A cysteine sits in a loop of the target, opening the Cys-Ala-Pro-Cys motif of this thioredoxin-like fold domain-containing protein from Anaeromyxobacter sp. PSR-1. The binder is a nanobody of 124 residues. Every structure here is computed, and every gain, loss or tie is likewise an estimate with no measurement behind it.

Target sequence: MPTIQVFGTGCAPCKTMLRNVETAVAELHLDLQVEQVTRVQKMLEAGITGTPTLMVNGEIKSVGRVLDVDAIKAILGASRAETSK

Starting nanobody: QVQLVESGGGLVQTGDSLRLSCAASGRTSSIKAMGWFRQAPGKERELVAAIDVRSGDTYYADFAKGRFTISRDNAKNMLYLRMSSLKPEDTAVYYCAALAPDPGGAPGQLYLYWGQGTQVTVSS

Predicted complex (target, then binder):
């Protein structure tokens, strides 16, 4: 099962990123929940260097920027292809 | 903006103890978490220990448990890493890091600020 995590403290860019990721998941018809990670200890443990951060299957895909829905769909589509192989 | 300056690294022998220090300056009241990372040649940088500034809660990587202690002096804005029972595999550049807002960023966005690093070499 793929994991999709959005690291952020609930700031406006972090909320927008979370919304865009949830939209991308819905448009790709993925039956999964996006985990929002807000605790700073968890951010350090995961090795993230800024917020918002998108992490898919334990790999950091974006740091410190808000991706649009299409960019996120491209990232998620690529990750699904690798996982299915 | 946060500036971090490490000190206390050096050459020691297996079994020795060493204390690393990190002086934080700049907008230190906004720091949310601090930690120590290390990077050995040819390896990825890895978290050694972290501390939540508000709660004081600490986290240690498995290799550090029982041997390393992270602590912070809030009044002096100092972060410490006490390392004991050092082994050759602890040889690395040790970096201080702070997770804090950036004045140029959006409200609530956090960034990881780094020091220059301090070399620790443990000889057998």

Residues are numbered sequentially along each chain, without an antibody numbering scheme, and all edits are in the nanobody. Each mutant is made from the baseline, the best design so far, and compared with it. The starting design cannot be placed reliably on the target, so its residues have no known partners.

What happens when p.Ala50Met in CDR2 is paired with p.Leu112Val in CDR3, enlarging one nonpolar side chain and shortening another?

Prediction: The mutant comes out behind, and the baseline stays. Its placement is also uncertain, and the loss cannot be assigned to either edit.

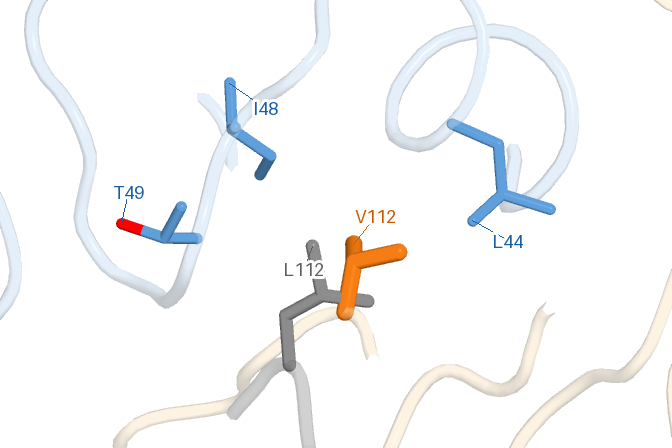
The p.Leu112Val edit is shown near target Leu44, Ile48 and Thr49, with the old side chain gray, the new one orange and target residues blue. The close-ups each come from a single predicted structure, whose polar contacts are dashed; the text counts only contacts that most of the models share.

How does p.Pro107Ile fare, replacing a rigid ring in CDR3 with a branched hydrocarbon?

Prediction: Predicted affinity is about level, and the edit is not kept. Freeing the backbone at this position does not settle the binding mode.

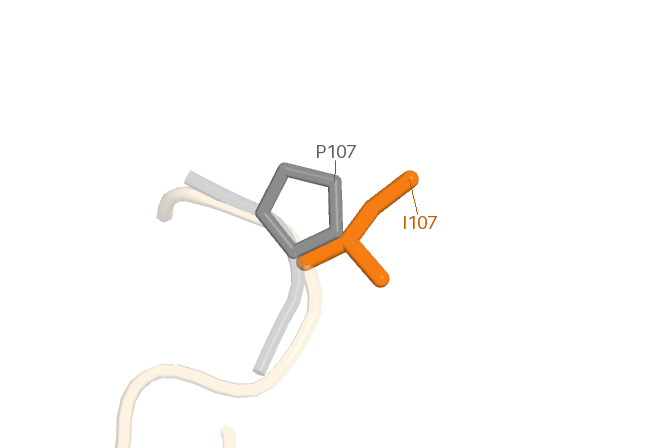
This view of p.Pro107Ile has no target residue near enough to draw.

What follows from p.Leu99Ser, which puts a small polar residue in place of a CDR3 leucine?

Prediction: Predicted affinity decreases, so Leu99 stays. Losing nonpolar surface may be the cost, though the mutant has no dependable contacts to confirm it.

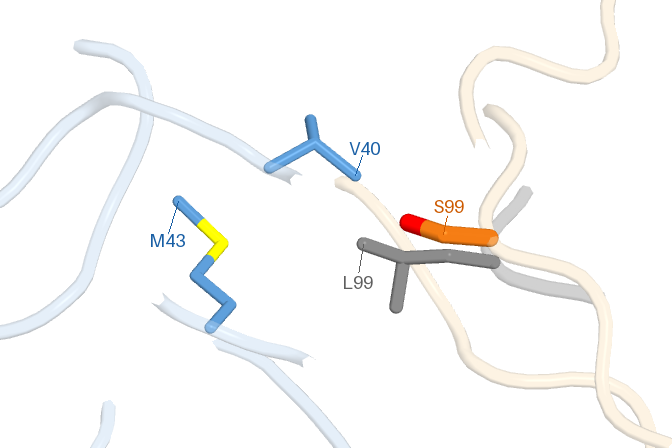
The p.Leu99Ser edit appears with target Val40 and Met43.

Suppose that position grows instead, with p.Leu99Trp accompanied by p.Leu112Met in the same loop?

Prediction: This pair falls behind the baseline and is dropped. The pose remains unresolved, leaving open whether the bulky indole, the flexible methionine or both are responsible.

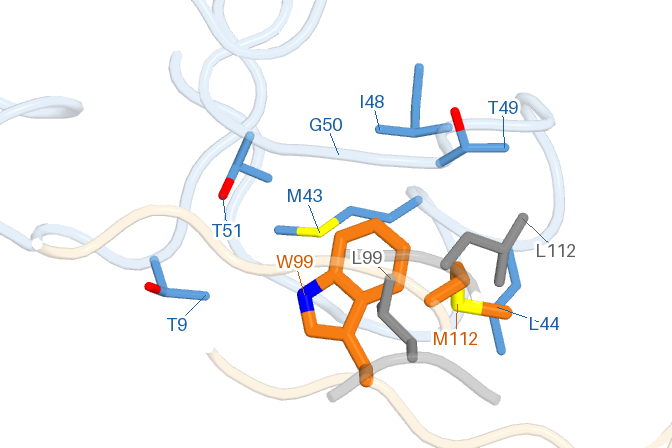
Edits p.Leu99Trp and p.Leu112Met are drawn with target residues including Met43, Leu44, Ile48 and Thr49.

What does a negative charge do in CDR1, introduced by p.Ala33Asp?

Prediction: The mutant comes out behind, and Ala33 is retained. A carboxylate is costly to bury without a partner, which is a possible reason, but the complex is too uncertain to show it.

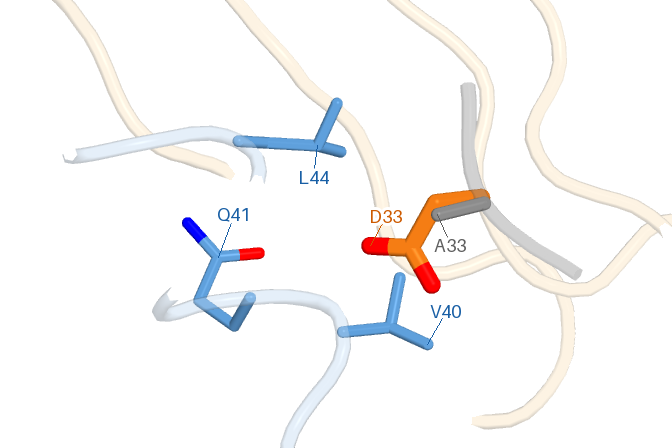
The p.Ala33Asp edit is shown beside target Val40, Gln41 and Leu44.

How does CDR3 respond to p.Leu110Gln, which gives a side chain of similar size a polar tip?

Prediction: There is a decrease in predicted affinity, and the baseline holds. The position may prefer a hydrocarbon, although no reliable pose supports that inference.

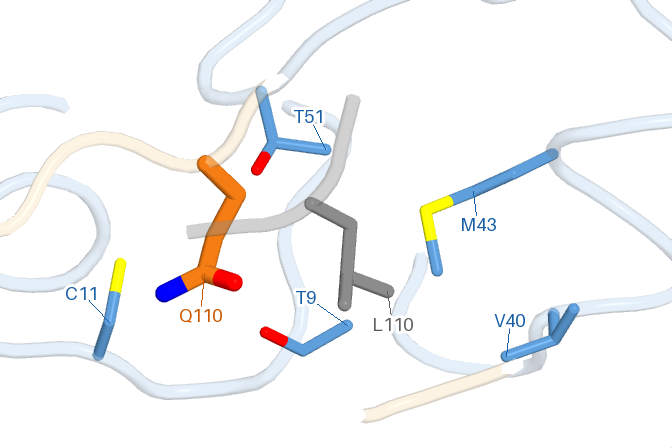
Target Thr9, Cys11, Val40, Met43 and Thr51 are drawn around p.Leu110Gln.

Next door, what is the effect of exchanging an amide for an aromatic ring through p.Gln109Tyr?

Prediction: The two designs come out roughly even, so the edit is left out. Tyr109 does take up a definite position, against target Pro13, Thr51, Pro52, Gly64 and Arg65. Rings often sit well against prolines, but these contacts bring no predicted advantage.

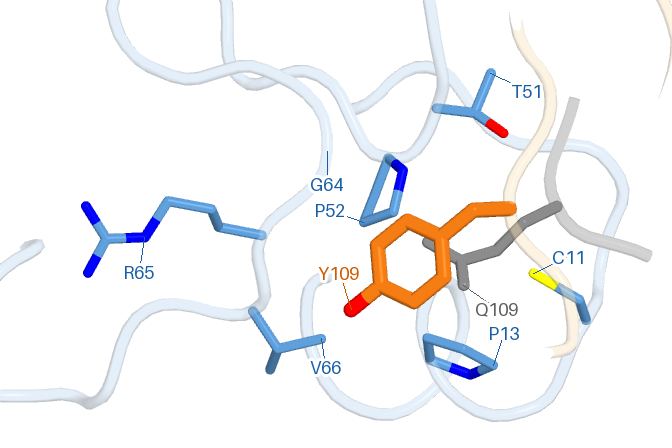
The p.Gln109Tyr edit is shown with target residues including Pro13, Thr51, Pro52, Gly64 and Arg65.

What about p.Gln109Leu together with p.Leu99Ile, removing the amide and moving a branch closer to the CDR3 backbone?

Prediction: Predicted affinity decreases, and neither edit goes forward. The nanobody has no settled placement, and the two effects cannot be separated.

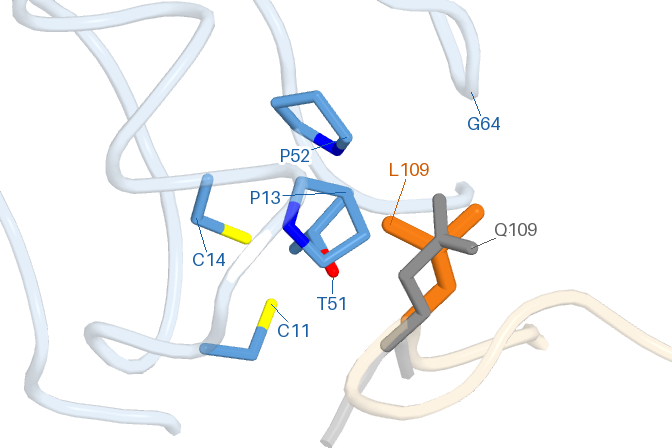
The p.Gln109Leu edit appears near target Cys11, Pro13, Cys14, Thr51 and Pro52.

Where does p.Gln109Met land, with an unbranched, nonpolar side chain close to glutamine in length?

Prediction: It ties with the baseline, which is kept. The binding mode stays uncertain. Tyrosine and methionine both give a draw, suggesting that this position is fairly tolerant in the starting design.

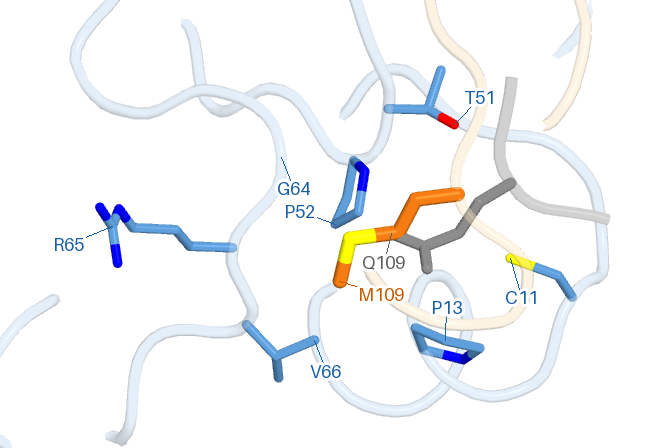
The p.Gln109Met edit is drawn with target Cys11, Pro13, Thr51, Pro52 and their neighbors.

Does the branching of a CDR3 side chain matter when p.Leu112Ile is made alone?

Prediction: Predicted affinity is essentially unchanged, and Leu112 stays. The isomers share size and hydrophobicity, which may explain the tie, but no trustworthy contacts emerge.

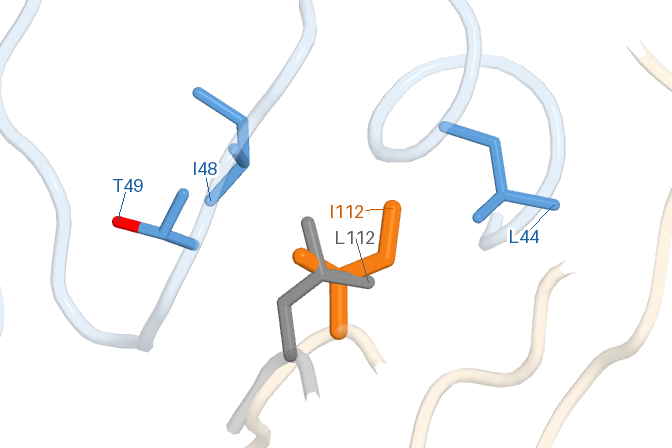
Target Leu44, Ile48 and Thr49 are shown near p.Leu112Ile.

What results from p.Gly108Val with p.Leu112Asn, restricting the CDR3 backbone at one point and adding polarity at another?

Prediction: The mutant comes out behind and is set aside, again without a dependable pose. Every losing edit at position 112 has had a companion, so its own share is unknown.

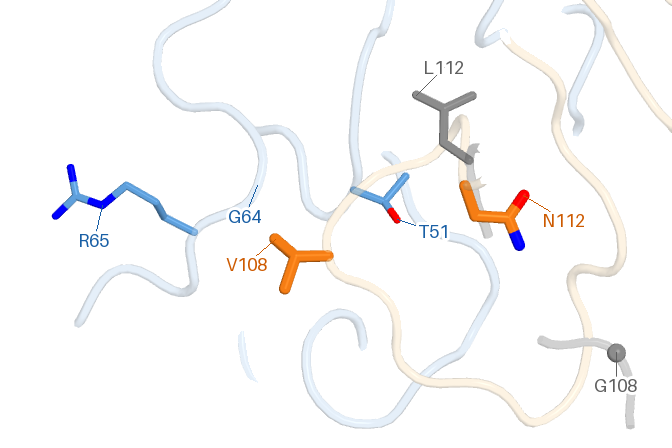
Edits p.Gly108Val and p.Leu112Asn are shown with target Thr51, Gly64 and Arg65, the old binder being laid onto the new pose.

How does p.Gly104Tyr do, placing a large ring in the middle of CDR3?

Prediction: Predicted affinity decreases, and the baseline is unchanged. The mutant's position on the target is unresolved, so contacts offer no explanation.

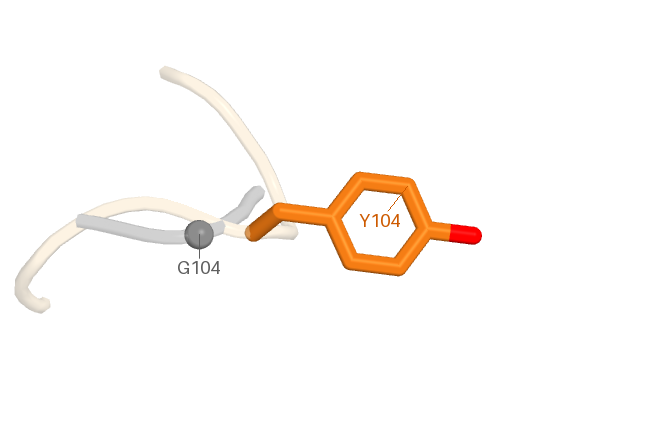
No target residue lies close enough to appear in this view of p.Gly104Tyr.

What happens when p.Pro101Ser and p.Tyr111Arg arrive together, taking a proline out of CDR3 and adding a positive charge?

Prediction: The mutant comes out far ahead and becomes the baseline, carrying both edits forward. The nanobody now has a defined pose, yet Ser101 makes no consistent contact and Arg111 only grazes target Thr49 and Gly50. Such sparse contact does not explain so large a gain. The pair may let CDR3 adopt a shape that presents its other residues to the target, but neither edit can be credited alone.

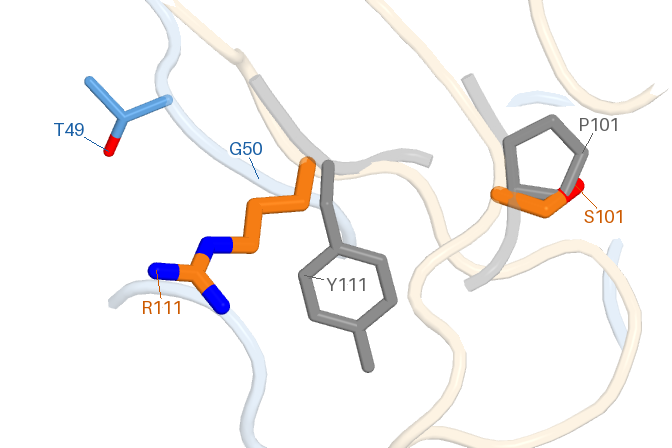
Edits p.Pro101Ser and p.Tyr111Arg are shown with target Thr49 and Gly50.

In this baseline, Ala50 of CDR2 rests against target Leu44. What does p.Ala50Pro do there?

Prediction: Predicted affinity increases, and Pro50 joins the baseline. The proline lies against target Gln41. Nearby, binder Asp52 also meets Gln41, while binder Tyr59 gains a hydrogen bond to the Gln41 backbone and touches target Lys42. A compact, rigid residue may help seat CDR2 along this helix, with some of the benefit coming through its neighbors.

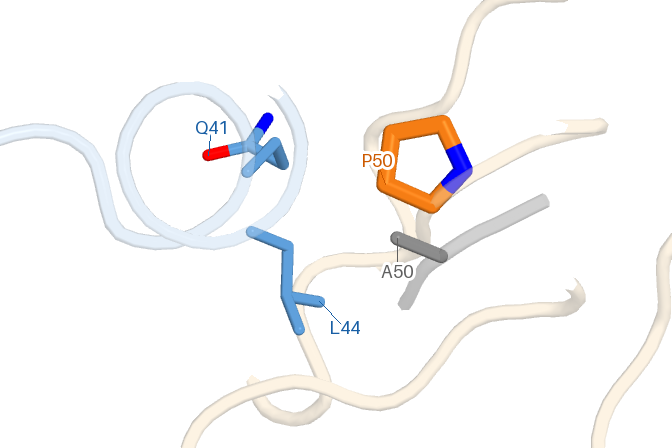
The p.Ala50Pro edit appears beside target Gln41 and Leu44.

In CDR3, Leu99 nestles against target Val40, Met43 and Leu44, while Ala106 touches target Pro13. How does the design respond to p.Leu99Arg with p.Ala106Gly?

Prediction: The mutant falls far behind, and both edits are discarded. The defined pose is lost. Driving a charge into a hydrophobic patch is a plausible cause, consistent with the earlier loss on serine at position 99. However, glycine also removes the methyl group at 106 and loosens the loop, so the blame may be shared.

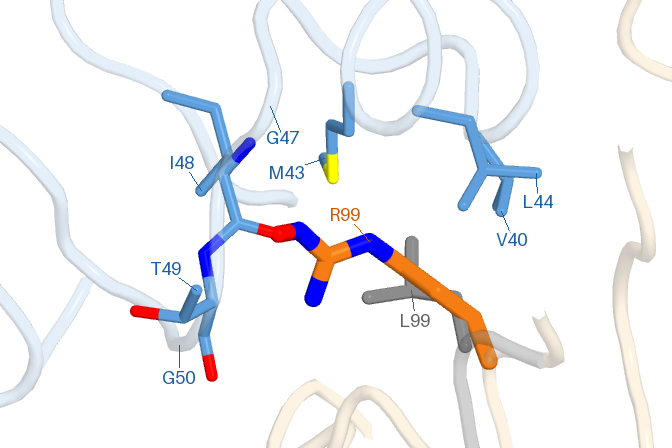
The p.Leu99Arg edit is drawn with target residues including Val40, Met43, Leu44 and Ile48.

Tyr59 in CDR2 lies along target Gln41, Lys42 and Glu45, hydrogen bonding to Glu45 and to the Gln41 backbone. What comes of p.Tyr59Ser?

Prediction: This mutant comes out ahead and is the new baseline. Ser59 keeps a hydrogen bond to Glu45 and gives up the other contacts. Binder Lys32 now reaches target Val40, while binder Asp52 leaves Gln41 and binder Leu99 leaves Leu44. The smaller side chain may let the nanobody settle differently against the helix while still offering a hydroxyl to the carboxylate.

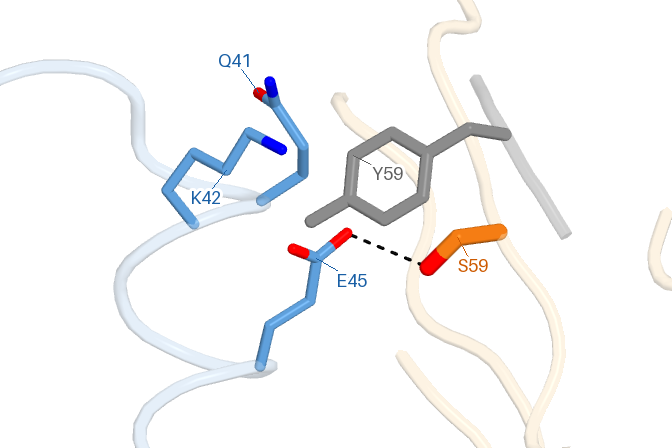
The p.Tyr59Ser edit is shown with target Gln41, Lys42 and Glu45.

Gly108 in CDR3 just brushes target Cys11 and Thr51. What changes with the long, charged side chain of p.Gly108Arg?

Prediction: Predicted affinity holds about steady, and Gly108 is retained. Arg108 lies against target Gly10 and Cys11 but forms no salt bridge. The added contact may only offset the cost of ordering a flexible side chain.

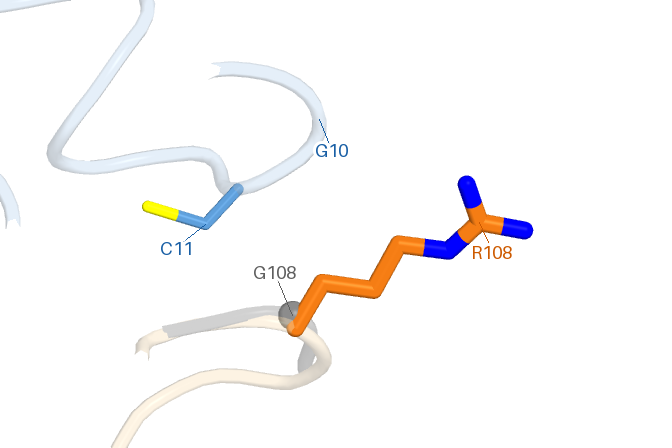
Target Gly10 and Cys11 are drawn beside p.Gly108Arg.

Neither Gly104 nor Gly105 in CDR3 keeps any regular contact with the target. What happens when p.Gly104Tyr is combined with p.Gly105Leu?

Prediction: Predicted affinity increases, and both edits are kept. The new residues make no consistent contact either, so the interface does not explain the gain. Replacing adjacent glycines could narrow the range of loop shapes. Tyr104 alone lost ground in the starting design, but both its neighbor and the baseline differ here, so Leu105 cannot simply take the credit.

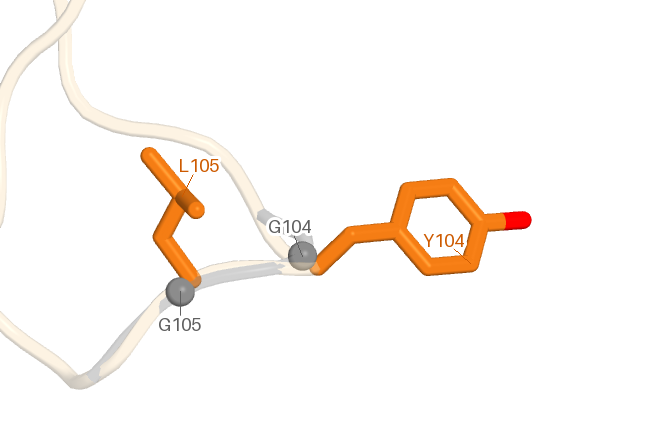
Edits p.Gly104Tyr and p.Gly105Leu are shown with no target residue in drawing range.

That mutant is the best design overall. It carries p.Ala50Pro, p.Tyr59Ser, p.Pro101Ser, p.Gly104Tyr, p.Gly105Leu and p.Tyr111Arg, comes out far ahead of the start in the prediction, and has a confidently modelled interface.

Final nanobody: QVQLVESGGGLVQTGDSLRLSCAASGRTSSIKAMGWFRQAPGKERELVAPIDVRSGDTSYADFAKGRFTISRDNAKNMLYLRMSSLKPEDTAVYYCAALASDPYLAPGQLRLYWGQGTQVTVSS

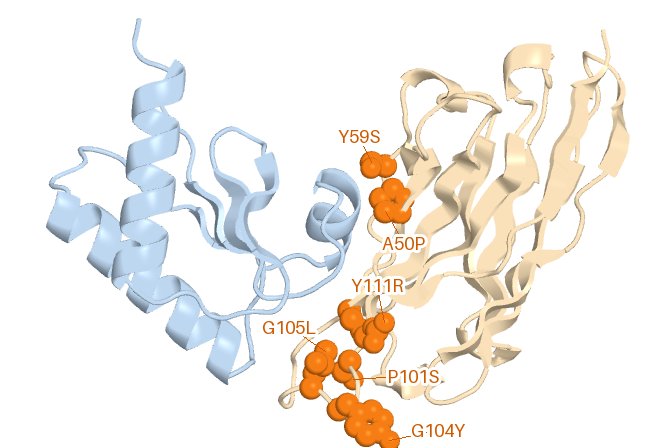
The whole final complex is shown with the target pale blue, the binder pale orange and the side chains that differ from the start as orange spheres.

Along the target helix from Val40 to Glu45, the predictions favor small or medium nonpolar side chains with polar partners at the edges. Binder Leu99 covers Val40 and Met43, Ala33 meets Val40 and Leu44, and Pro50 meets Gln41 and Leu44. Binder Lys32 and Asp52 also lean on Val40. Target Glu45 takes a hydrogen bond from the small hydroxyl side chain of Ser59 and touches framework Leu47. Just before the helix, target Arg39 forms a salt bridge with binder Asp57, a pairing no edit tests.

At the target's loops, the model favors a CDR3 that offers its backbone. Binder Leu110 and Leu112 make backbone-to-backbone hydrogen bonds with target Thr51 and Thr49, respectively, and rest against those same residues. Binder Gln109 touches Cys11 and hydrogen bonds to the backbone of Thr51 and Gly64, while binder Ala106 lies against Pro13.

The predictions argue against serine at binder position 99, aspartate at 33, glutamine at 110 and the combination of Arg99 with Gly106. They favor keeping those positions nonpolar and retaining the CDR3 pairs Ser101 with Arg111 and Tyr104 with Leu105, which raise predicted affinity while making little or no direct contact with the target.